# Nanobody design review: a heavy metal-binding domain-containing protein

The target is a heavy metal-binding domain-containing protein from Erysipelotrichales.

Target sequence: MIISALPYYLDQTVIEDLGYIYAYDDQLMLSRIVDDSIKEAMKELTKKAEKRGANAILGVHMTITENSRVMLSGQAVVIANVE

Starting nanobody, numbered sequentially like the target: QVQLVESGGGPVEAGGSLRLSCAASGRTSSISSLAWFRQAPGKEREFLSVLDWRGGRTSIADSVKGRFTMSRDPAKITVYLQMNGLKPEDTAVYYCAATDLTTLDEPLFRYLADDWGQGTQVTVSS

Computed backbone of the complex, before any changes:
């Protein structure tokens, strides 16, 4: 799974747009350590992208809520020439 | 689950060169991106370079652009950091890190890195 904060990855072409996705950190974590929350949110985001058949998530954006939950969002896509 | 071992550090005179190596072992099939970081005494860990393992493309921090180059050996699960024109301020412990996601974005790599090496010391004398 390719992850990019930019709306592109290198010069590779998006061949399919699978839509906007978002995920929060895993609610089973009792600790609110931000780094762990980011990793759990990314794990959930990646699962959603994989279910749609994506090989990349572009425009990844992080939002931290008032109660210190981490939300990640991005555009699930298929990009050409990825192994 | 992945072990990373840095080597090639040591003392070097200012203006000299070193090539660091990072050899990966264990569940290496999960590795998708690797990066070099360094940490000088009393400072936070500084990003230097990241490599997309399968694509071979790299991104390098502005602070070392033109002096440092990251590369890979596809026959081994090994990445290198070629360091030229070394300065006393390059004195640090140099770390290799890896993740199972492909990214060239420093902030994303920093949050997503799963495995870190023990580091190799580089000491640049004037």
């Amino acid at each position: 799974m390719i992850i990019s904060a930019l709306p592109y990855y290198l010069d590779q072409t998006v061949i399919e747009d699978l839509g906007y996705i978002y995920a929060y950190d895993d609610q089973l974590m009792l600790s609110r350590i931000v780094d762990d929350s980011i990793k759990e949110a990314m794990k959930e985001l990646t699962k959603k992208a994989e279910k749609r058949g994506a090989n990349a998530i572009l425009g990844v954006h992080m939002t931290i809520t008032e109660n210190s939950r981490v939300m990640l969002s991005g555009q699930a896509v298929v990009i050409a020439n990825v192994e | 689950q992945v072990q990373l071992v840095e080597s090639g550090g040591g003392p070097v005179e200012a203006g000299g060169s070193l090539r660091l190596s990072c050899a990966a072992s264990g569940r290496t099939s999960s590795i998708s991106s690797l990066a070099w970081f360094r940490q000088a005494p009393g400072k936070e860990r500084e990003f230097l370079s990241v490599l997309d393992w399968r694509g071979g493309r790299t991104s390098i921090a502005d602070s070392v652009k033109g002096r440092f180059t990251m590369s890979r050996d596809p026959a081994k699960i090994t990445v290198y950091l070629q360091m030229n024109g070394l300065k006393p301020e390059d004195t640090a412990v140099y770390y290799c890190a890896a993740t199972d996601l492909t990214t060239l974005d420093e902030p994303l790599f920093r949050y997503l890195a799963d495995d870190w090496g023990q580091g190799t010391q580089v000491t640049v004398s004037s």

All structures here are modeled, so every binding effect is a prediction rather than a measurement.

## D52G, L101R, L104N and Y111K

In the starting binder, CDR2 residue Asp52 hydrogen-bonds to target Tyr9. In CDR3, Leu101 rests on target Ile3, Leu104 on Tyr9 and Leu10, and Tyr111 on Ile38. Together, the swaps are predicted to severely compromise affinity for the target.

The variant has no reliable bound position. Replacing nonpolar packing with polar and charged groups is a plausible cause, though no swap can be singled out.

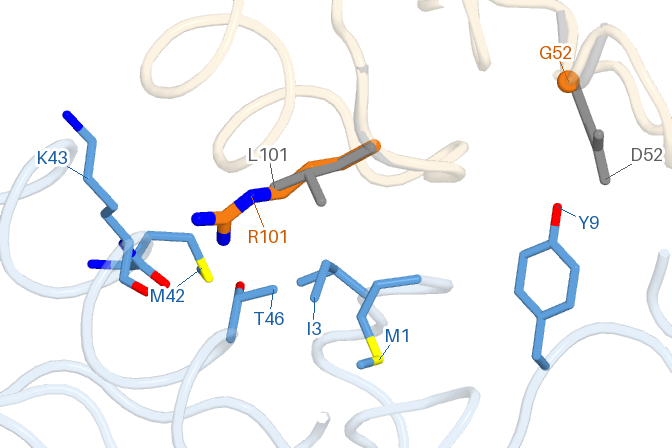
L101R and D52G laid onto the earlier pose near target Ile3, Tyr9 and Met42, with old side chains gray, new ones orange and target residues blue. Each close-up shows one of several predicted models, with close polar atoms joined by dashes; a bond that most other predictions lack is treated as absent in the text.

## R54K, R57Q, T102L and D105Y

Binder Arg54 and Arg57 touch target Glu83 and Leu10, respectively. Thr102 pairs its backbone with target Met1 and Ile3, while Asp105 hydrogen-bonds to the backbone of target Ala5. This variant is predicted to show much weaker binding than the baseline.

No convincing complex emerges. Losing the small, polar Asp105 may matter, but the other swaps confound that reading.

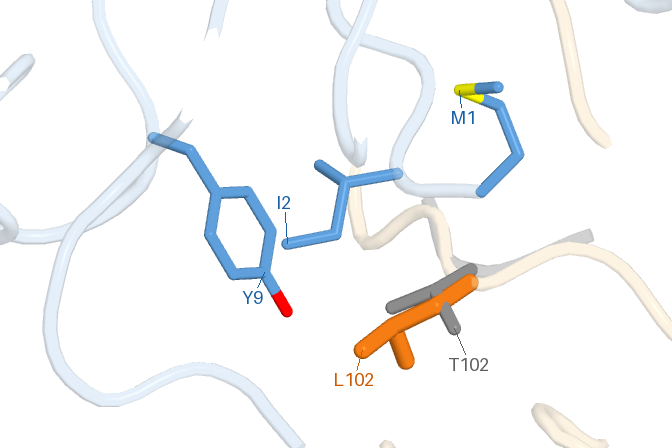
T102L beside target Met1, Ile2 and Tyr9.

## L101Y and Y111R

Binder Leu101 lies against Ile3 in the target's N-terminal strand, and Tyr111 against Ile38 in a target helix. When introduced into this binder, the pair improves predicted binding and becomes the baseline.

Tyr101 keeps Ile3 and also reaches target Met42, spanning strand and helix. Arg111 keeps Ile38 and adds a salt bridge to target Asp35. The wider ring, the charge pairing or both could account for the gain.

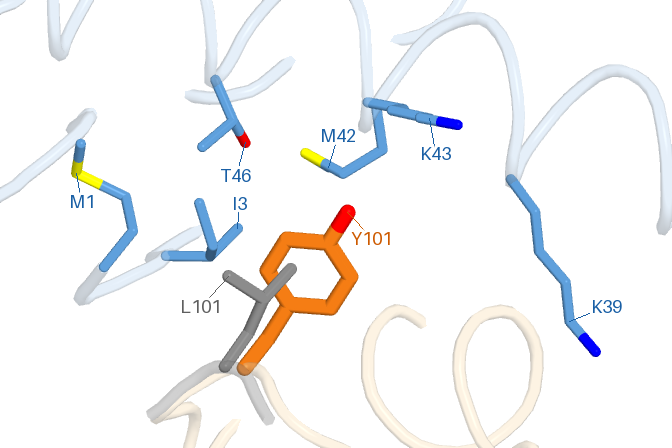
L101Y among target Ile3, Met42 and Thr46.

## P107Y

Pro107 in CDR3 has no lasting contact with the target. P107Y seems to help modeled binding and is carried forward.

Tyr107 only grazes target Met62. Elsewhere, binder Leu108 gains target Val60 and Leu112 gains target Lys39, while the Arg111 salt bridge disappears. Removing proline may let the loop settle more snugly, which could matter more than the ring's own contact.

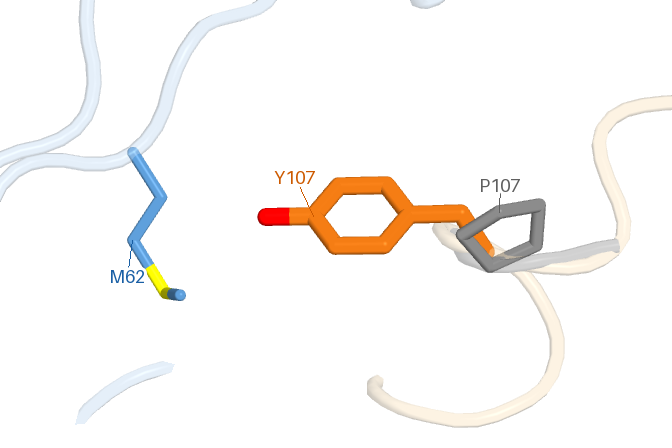
P107Y next to target Met62.

## T102R

Besides pairing its backbone with the target, binder Thr102 leans on target Ile2. The T102R mutation is predicted to leave affinity about the same, and the baseline stands.

Arg102 retains those contacts and adds a hydrogen bond to the backbone of target Glu83. That bond may only just repay the cost of ordering a long side chain.

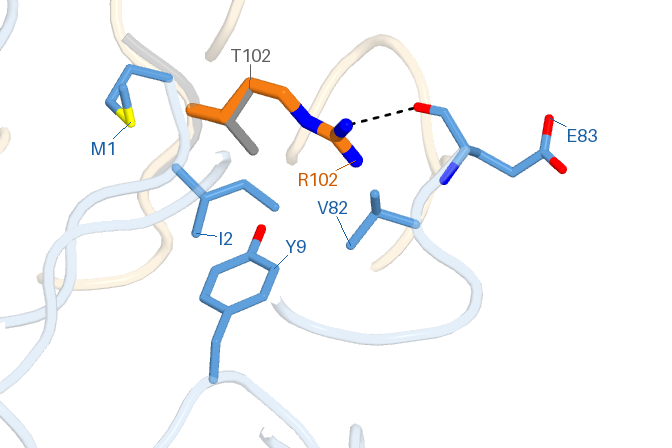
T102R with target Met1, Ile2 and Glu83.

## D105F and Y107F

Binder Asp105 now hydrogen-bonds to target Ser4 as well as the Ala5 backbone, and Tyr107 brushes target Met62. The double variant is expected to bind far more weakly than the baseline.

Phe105 lies across target Ser4, Ala5 and Leu6, Phe107 meets Met62, and the Arg111 salt bridge returns. However, the hydrogen bonds at 105 vanish, Leu108 loses target Ala5 and Val60, and Leu112 loses Lys39. Aspartate probably anchors the loop in a way added nonpolar surface cannot, although Y107F may contribute.

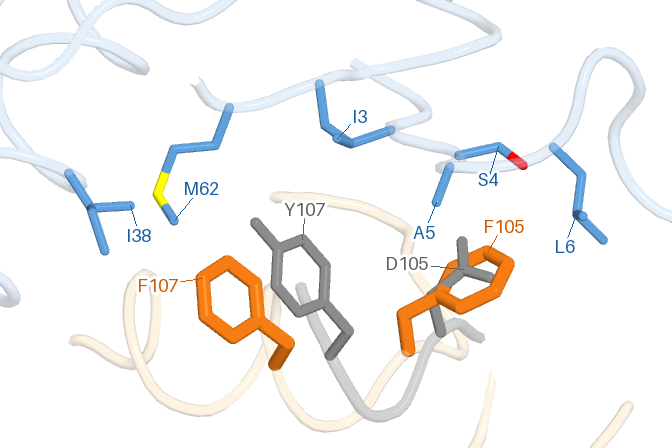
D105F and Y107F near target Ser4, Ala5, Leu6 and Met62.

## D105Y and L112Y

Binder Asp105 holds target Ser4 and Ala5, while Leu112 sits against Lys39 and Met42 on the target helix. Introduced together, these swaps greatly impair predicted binding.

The binder cannot be placed with confidence. Tyrosine may be too bulky to reproduce the aspartate's hydrogen bonds, to fit against the helix, or both.

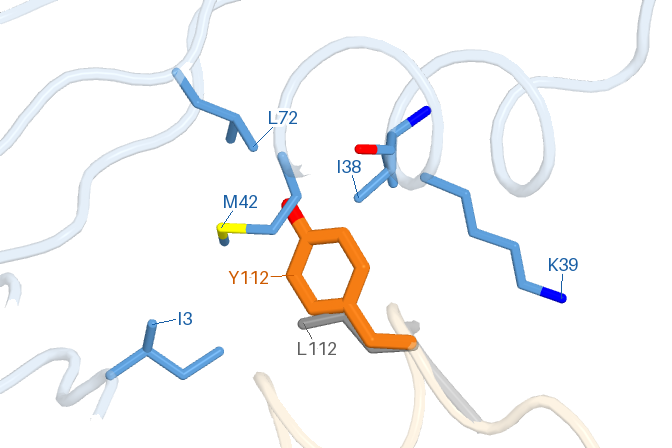
L112Y laid onto the earlier pose near target Ile38, Lys39 and Met42.

## A113V

Binder Ala113 hydrogen-bonds through its backbone to target Lys39. A113V seems binding-neutral in the model, so the baseline keeps alanine.

Val113 makes the same bond. Because the contact uses the main chain, a slightly larger side chain probably has little to add.

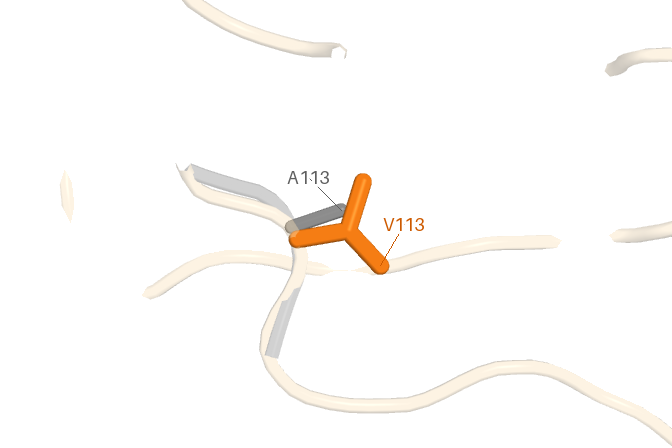
A113V, with no target residue close enough to draw.

## S32G, T99L, T102R and A113V

Ser32 in CDR1 and Thr99 in CDR3 make no stable target contact. Binder Thr102 pairs with target Met1 and Ile3, and Ala113 bonds to target Lys39. The combination boosts predicted affinity, and all four swaps enter the baseline.

Arg102 again reaches the Glu83 backbone, while binder Tyr101 gains target Thr46 and Leu112 gains target Ile38. Gly32 and Leu99 stay off the interface. Since T102R and A113V are each neutral alone, the benefit may come from S32G or T99L adjusting the loop, or from the swaps acting jointly.

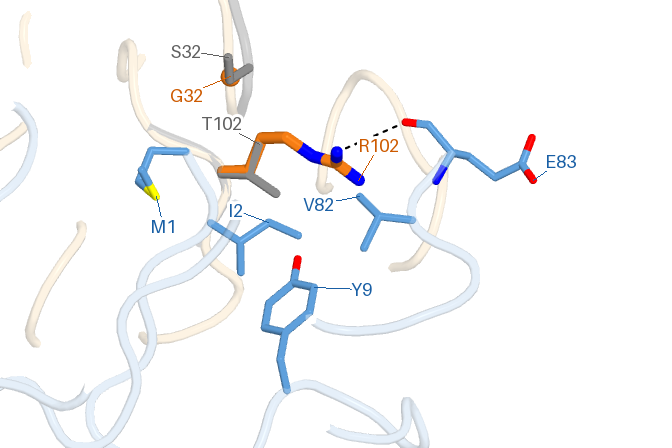
T102R and S32G, with target Met1, Ile2 and Glu83.

## Y101R, R102Y, T103I and L108I

These binder positions all touch target Ile3. Tyr101 also reaches the target helix, Arg102 bonds to Glu83, Thr103 hydrogen-bonds to the Ile3 backbone, and Leu108 extends to Ser4, Ala5 and Val60. The variant is predicted to bind much more weakly than the baseline.

Its placement is too uncertain to read contacts. Isoleucine lacks threonine's hydroxyl and arginine lacks tyrosine's ring, so both strand recognition and packing may suffer.

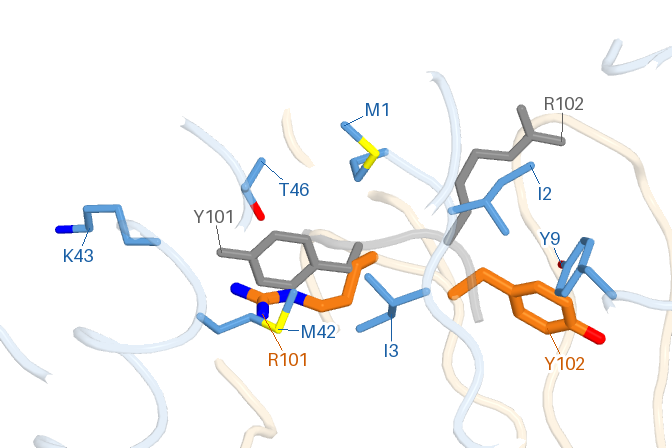
R102Y and Y101R laid onto the earlier pose near target Ile2, Ile3 and Met42.

## Y101L, T103I, D105S and L112Q

Binder Tyr101 and Leu112 share target Met42, while Thr103 and Asp105 hydrogen-bond along target Ile3 to Ala5. In this binder, the swaps sharply impair computed binding.

No dependable pose results. The likely trouble is a simultaneous loss of nonpolar cover on the helix and polar anchoring on the strand.

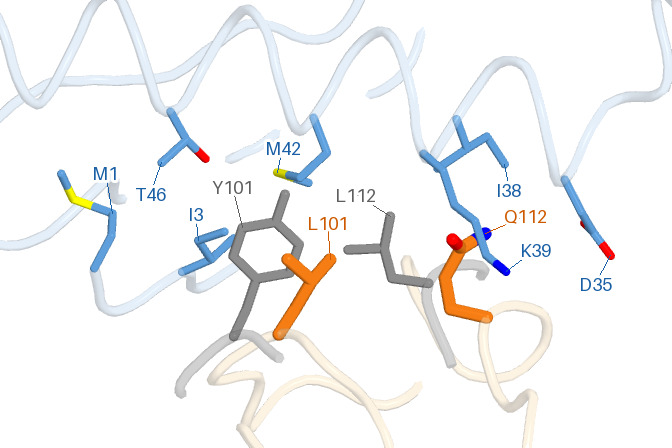
Y101L and L112Q near target Ile3, Ile38, Lys39 and Met42.

## R54S, R102I, T103I and V113A

Binder Arg54 and Arg102 contact target Glu83, Thr103 bonds to the target Ile3 backbone, and Val113 to Lys39. This set seems to hurt predicted binding badly.

Ile102 preserves the backbone pairing and touches target Tyr9, but Glu83 is released and Ala113 hardly reaches Lys39. Ile103 still touches Ile3 without its hydrogen bond, and the unchanged binder Asp105 loses its bonds to Ser4 and Ala5. The Thr103 hydroxyl may help align this whole stretch, though the design does not isolate it.

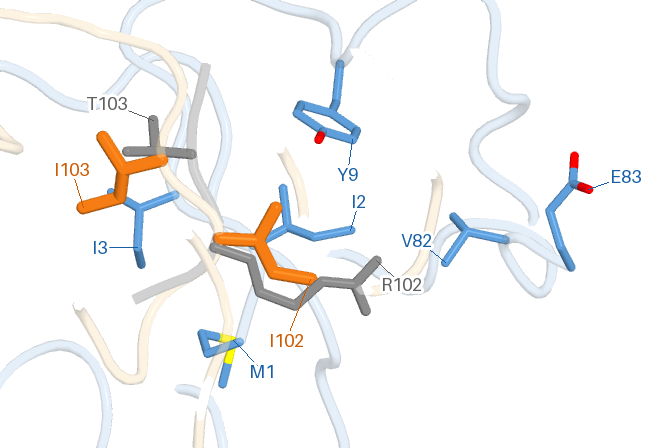
R102I and T103I beside target Ile2, Ile3, Tyr9 and Glu83.

## R57V and T103K

In the baseline, binder Arg57 lies on target Leu10 and forms a salt bridge with Asp11, while Thr103 grips target Ile3. The two mutations are expected to compromise affinity severely.

The model finds no trustworthy binding mode. Valine cannot pair with Asp11, and lysine is probably too long to replace threonine against the strand.

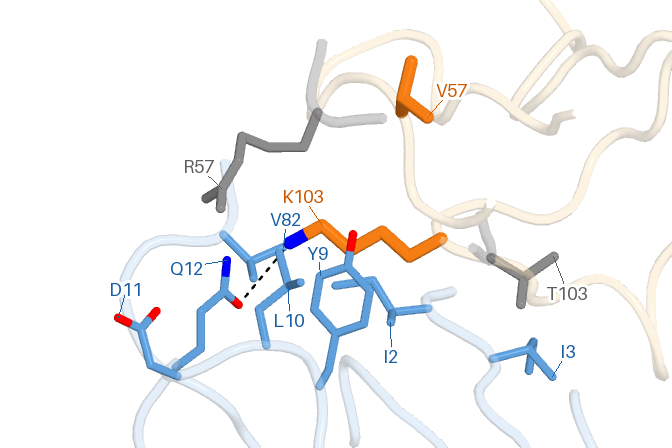
T103K and R57V near target Ile3, Leu10 and Asp11.

## D52P and R57L

Both swaps fall in CDR2, where Asp52 bonds to target Tyr9 and Arg57 engages target Leu10 and Asp11. The variant is expected to show weaker binding than the baseline.

Pro52 only skims Tyr9, and Leu57 keeps Leu10 but loses the salt bridge. This target loop appears to reward polar partners, although proline could also distort CDR2.

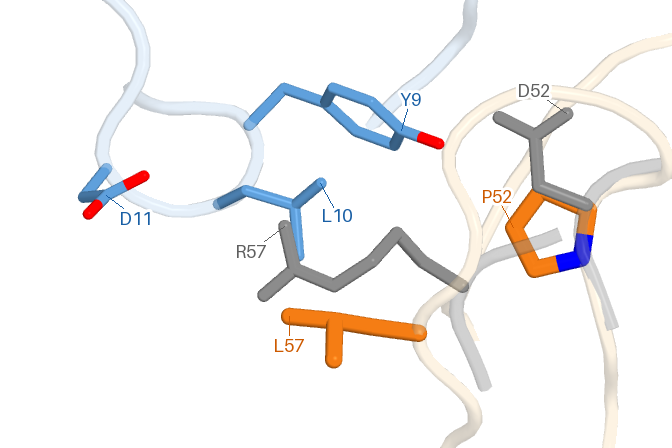
R57L and D52P with target Tyr9, Leu10 and Asp11.

## R54S, R102T, Y107P and R111E

Binder Arg54 and Arg102 meet target Glu83, Tyr107 grazes Met62, and Arg111 rests on Ile38. When introduced together, the swaps strongly impair modeled binding.

Thr102 maintains the backbone pairing, but the Glu83 contacts go and Pro107 has no steady partner. Glu111 still touches Ile38 while bringing a negative charge close to target Asp35. That repulsion and the reversal of the helpful P107Y swap are both plausible contributors.

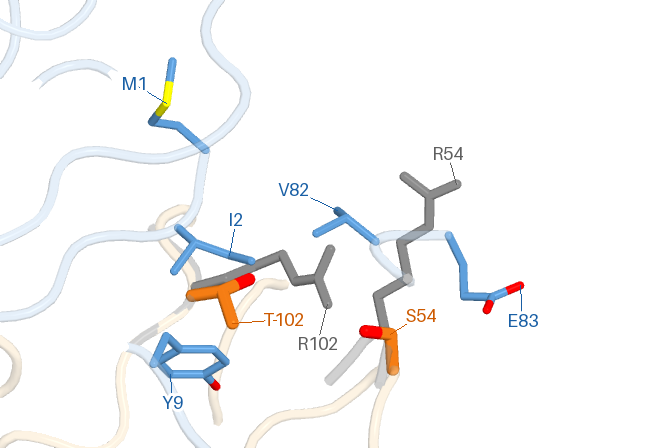
R102T and R54S near target Ile2, Tyr9 and Glu83.

## R57A, R102M, T103W and L112F

Binder Arg57 pairs with target Asp11, Arg102 and Thr103 follow the target strand, and Leu112 covers target Ile38, Lys39 and Met42. The set seems to hurt computed binding heavily.

No bound arrangement is well supported. Tryptophan may crowd the strand and phenylalanine the helix, while removing the arginines forfeits polar contacts.

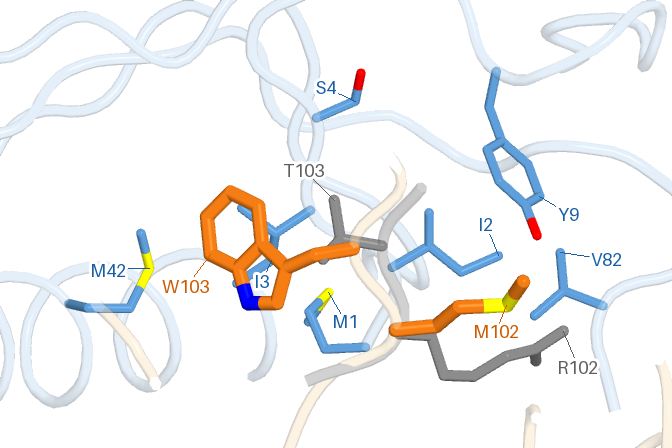
R102M and T103W near target Met1, Ile2, Ile3 and Ser4.

## R102F

Binder Arg102 pairs with target Met1 and Ile3, touches Ile2 and bonds to the Glu83 backbone. The R102F mutation compromises predicted affinity and is not kept.

Phe102 loses only the Glu83 bond. Threonine also lacks that bond yet matches arginine in an earlier baseline, so the contacts do not fully explain the drop. A rigid, nonpolar ring may simply suit this site less well.

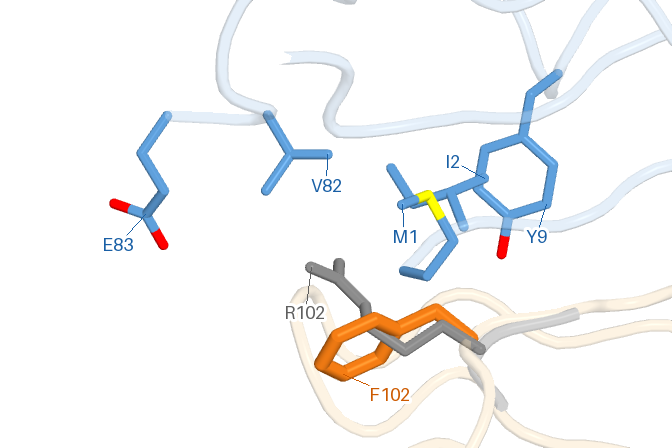
R102F beside target Ile2, Tyr9 and Glu83.

## R111M

Binder Arg111 touches target Ile38, with no salt bridge in this baseline. The R111M variant is predicted to bind on par with the baseline, which keeps arginine.

Met111 holds Ile38 and adds target Met62. A long, flexible side chain seems sufficient here, even without a positive charge.

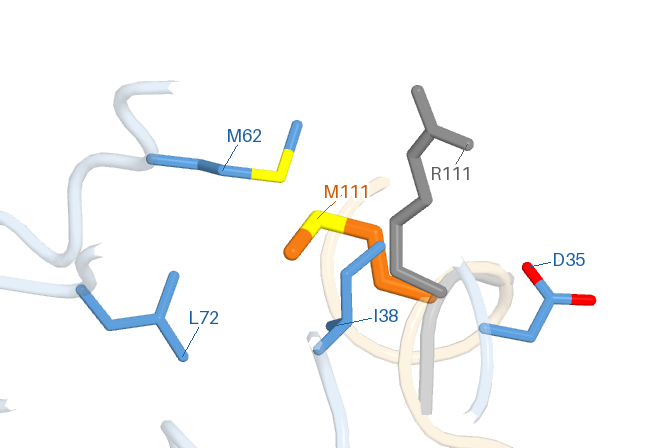
R111M among target Asp35, Ile38 and Met62.

## Final design: S32G, T99L, L101Y, T102R, P107Y, Y111R and A113V

The best design carries these seven swaps. Its interface is modeled with confidence, and it is predicted to bind far better than the starting nanobody.

Final sequence: QVQLVESGGGPVEAGGSLRLSCAASGRTSSIGSLAWFRQAPGKEREFLSVLDWRGGRTSIADSVKGRFTMSRDPAKITVYLQMNGLKPEDTAVYYCAALDYRTLDEYLFRRLVDDWGQGTQVTVSS

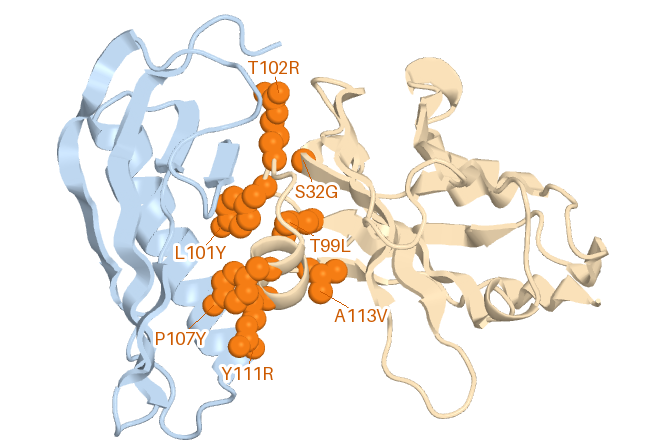
The final complex, with the target pale blue, the binder pale orange and side chains that differ from the start as orange spheres.

## What the predictions favor

The predictions favor a CDR3 that runs along the target's N-terminal strand. Binder position 102 supplies backbone pairing, with arginine or threonine both suitable. Thr103 and Asp105 supply short, polar side chains that hydrogen-bond along target Ile3 to Ala5. Every design replacing either fares far worse, though always alongside other swaps.

Around that core, the models favor nonpolar packing: binder Tyr101 across strand and helix, Leu104 on target Tyr9 and Leu10, Leu108 on the strand and Val60, and Leu112 on the helix. Position 107 prefers tyrosine to proline, 111 accepts arginine or methionine, and 113 accepts alanine or valine. In CDR2, Asp52 and Arg57 are favored as polar partners for target Tyr9 and Asp11.

Phenylalanine at 102 is best avoided. On the less direct evidence of combined swaps, so are bulky residues at 103 or 105, arginine at 101, aromatic or polar replacements for Leu112, and a negative charge at 111 beside target Asp35.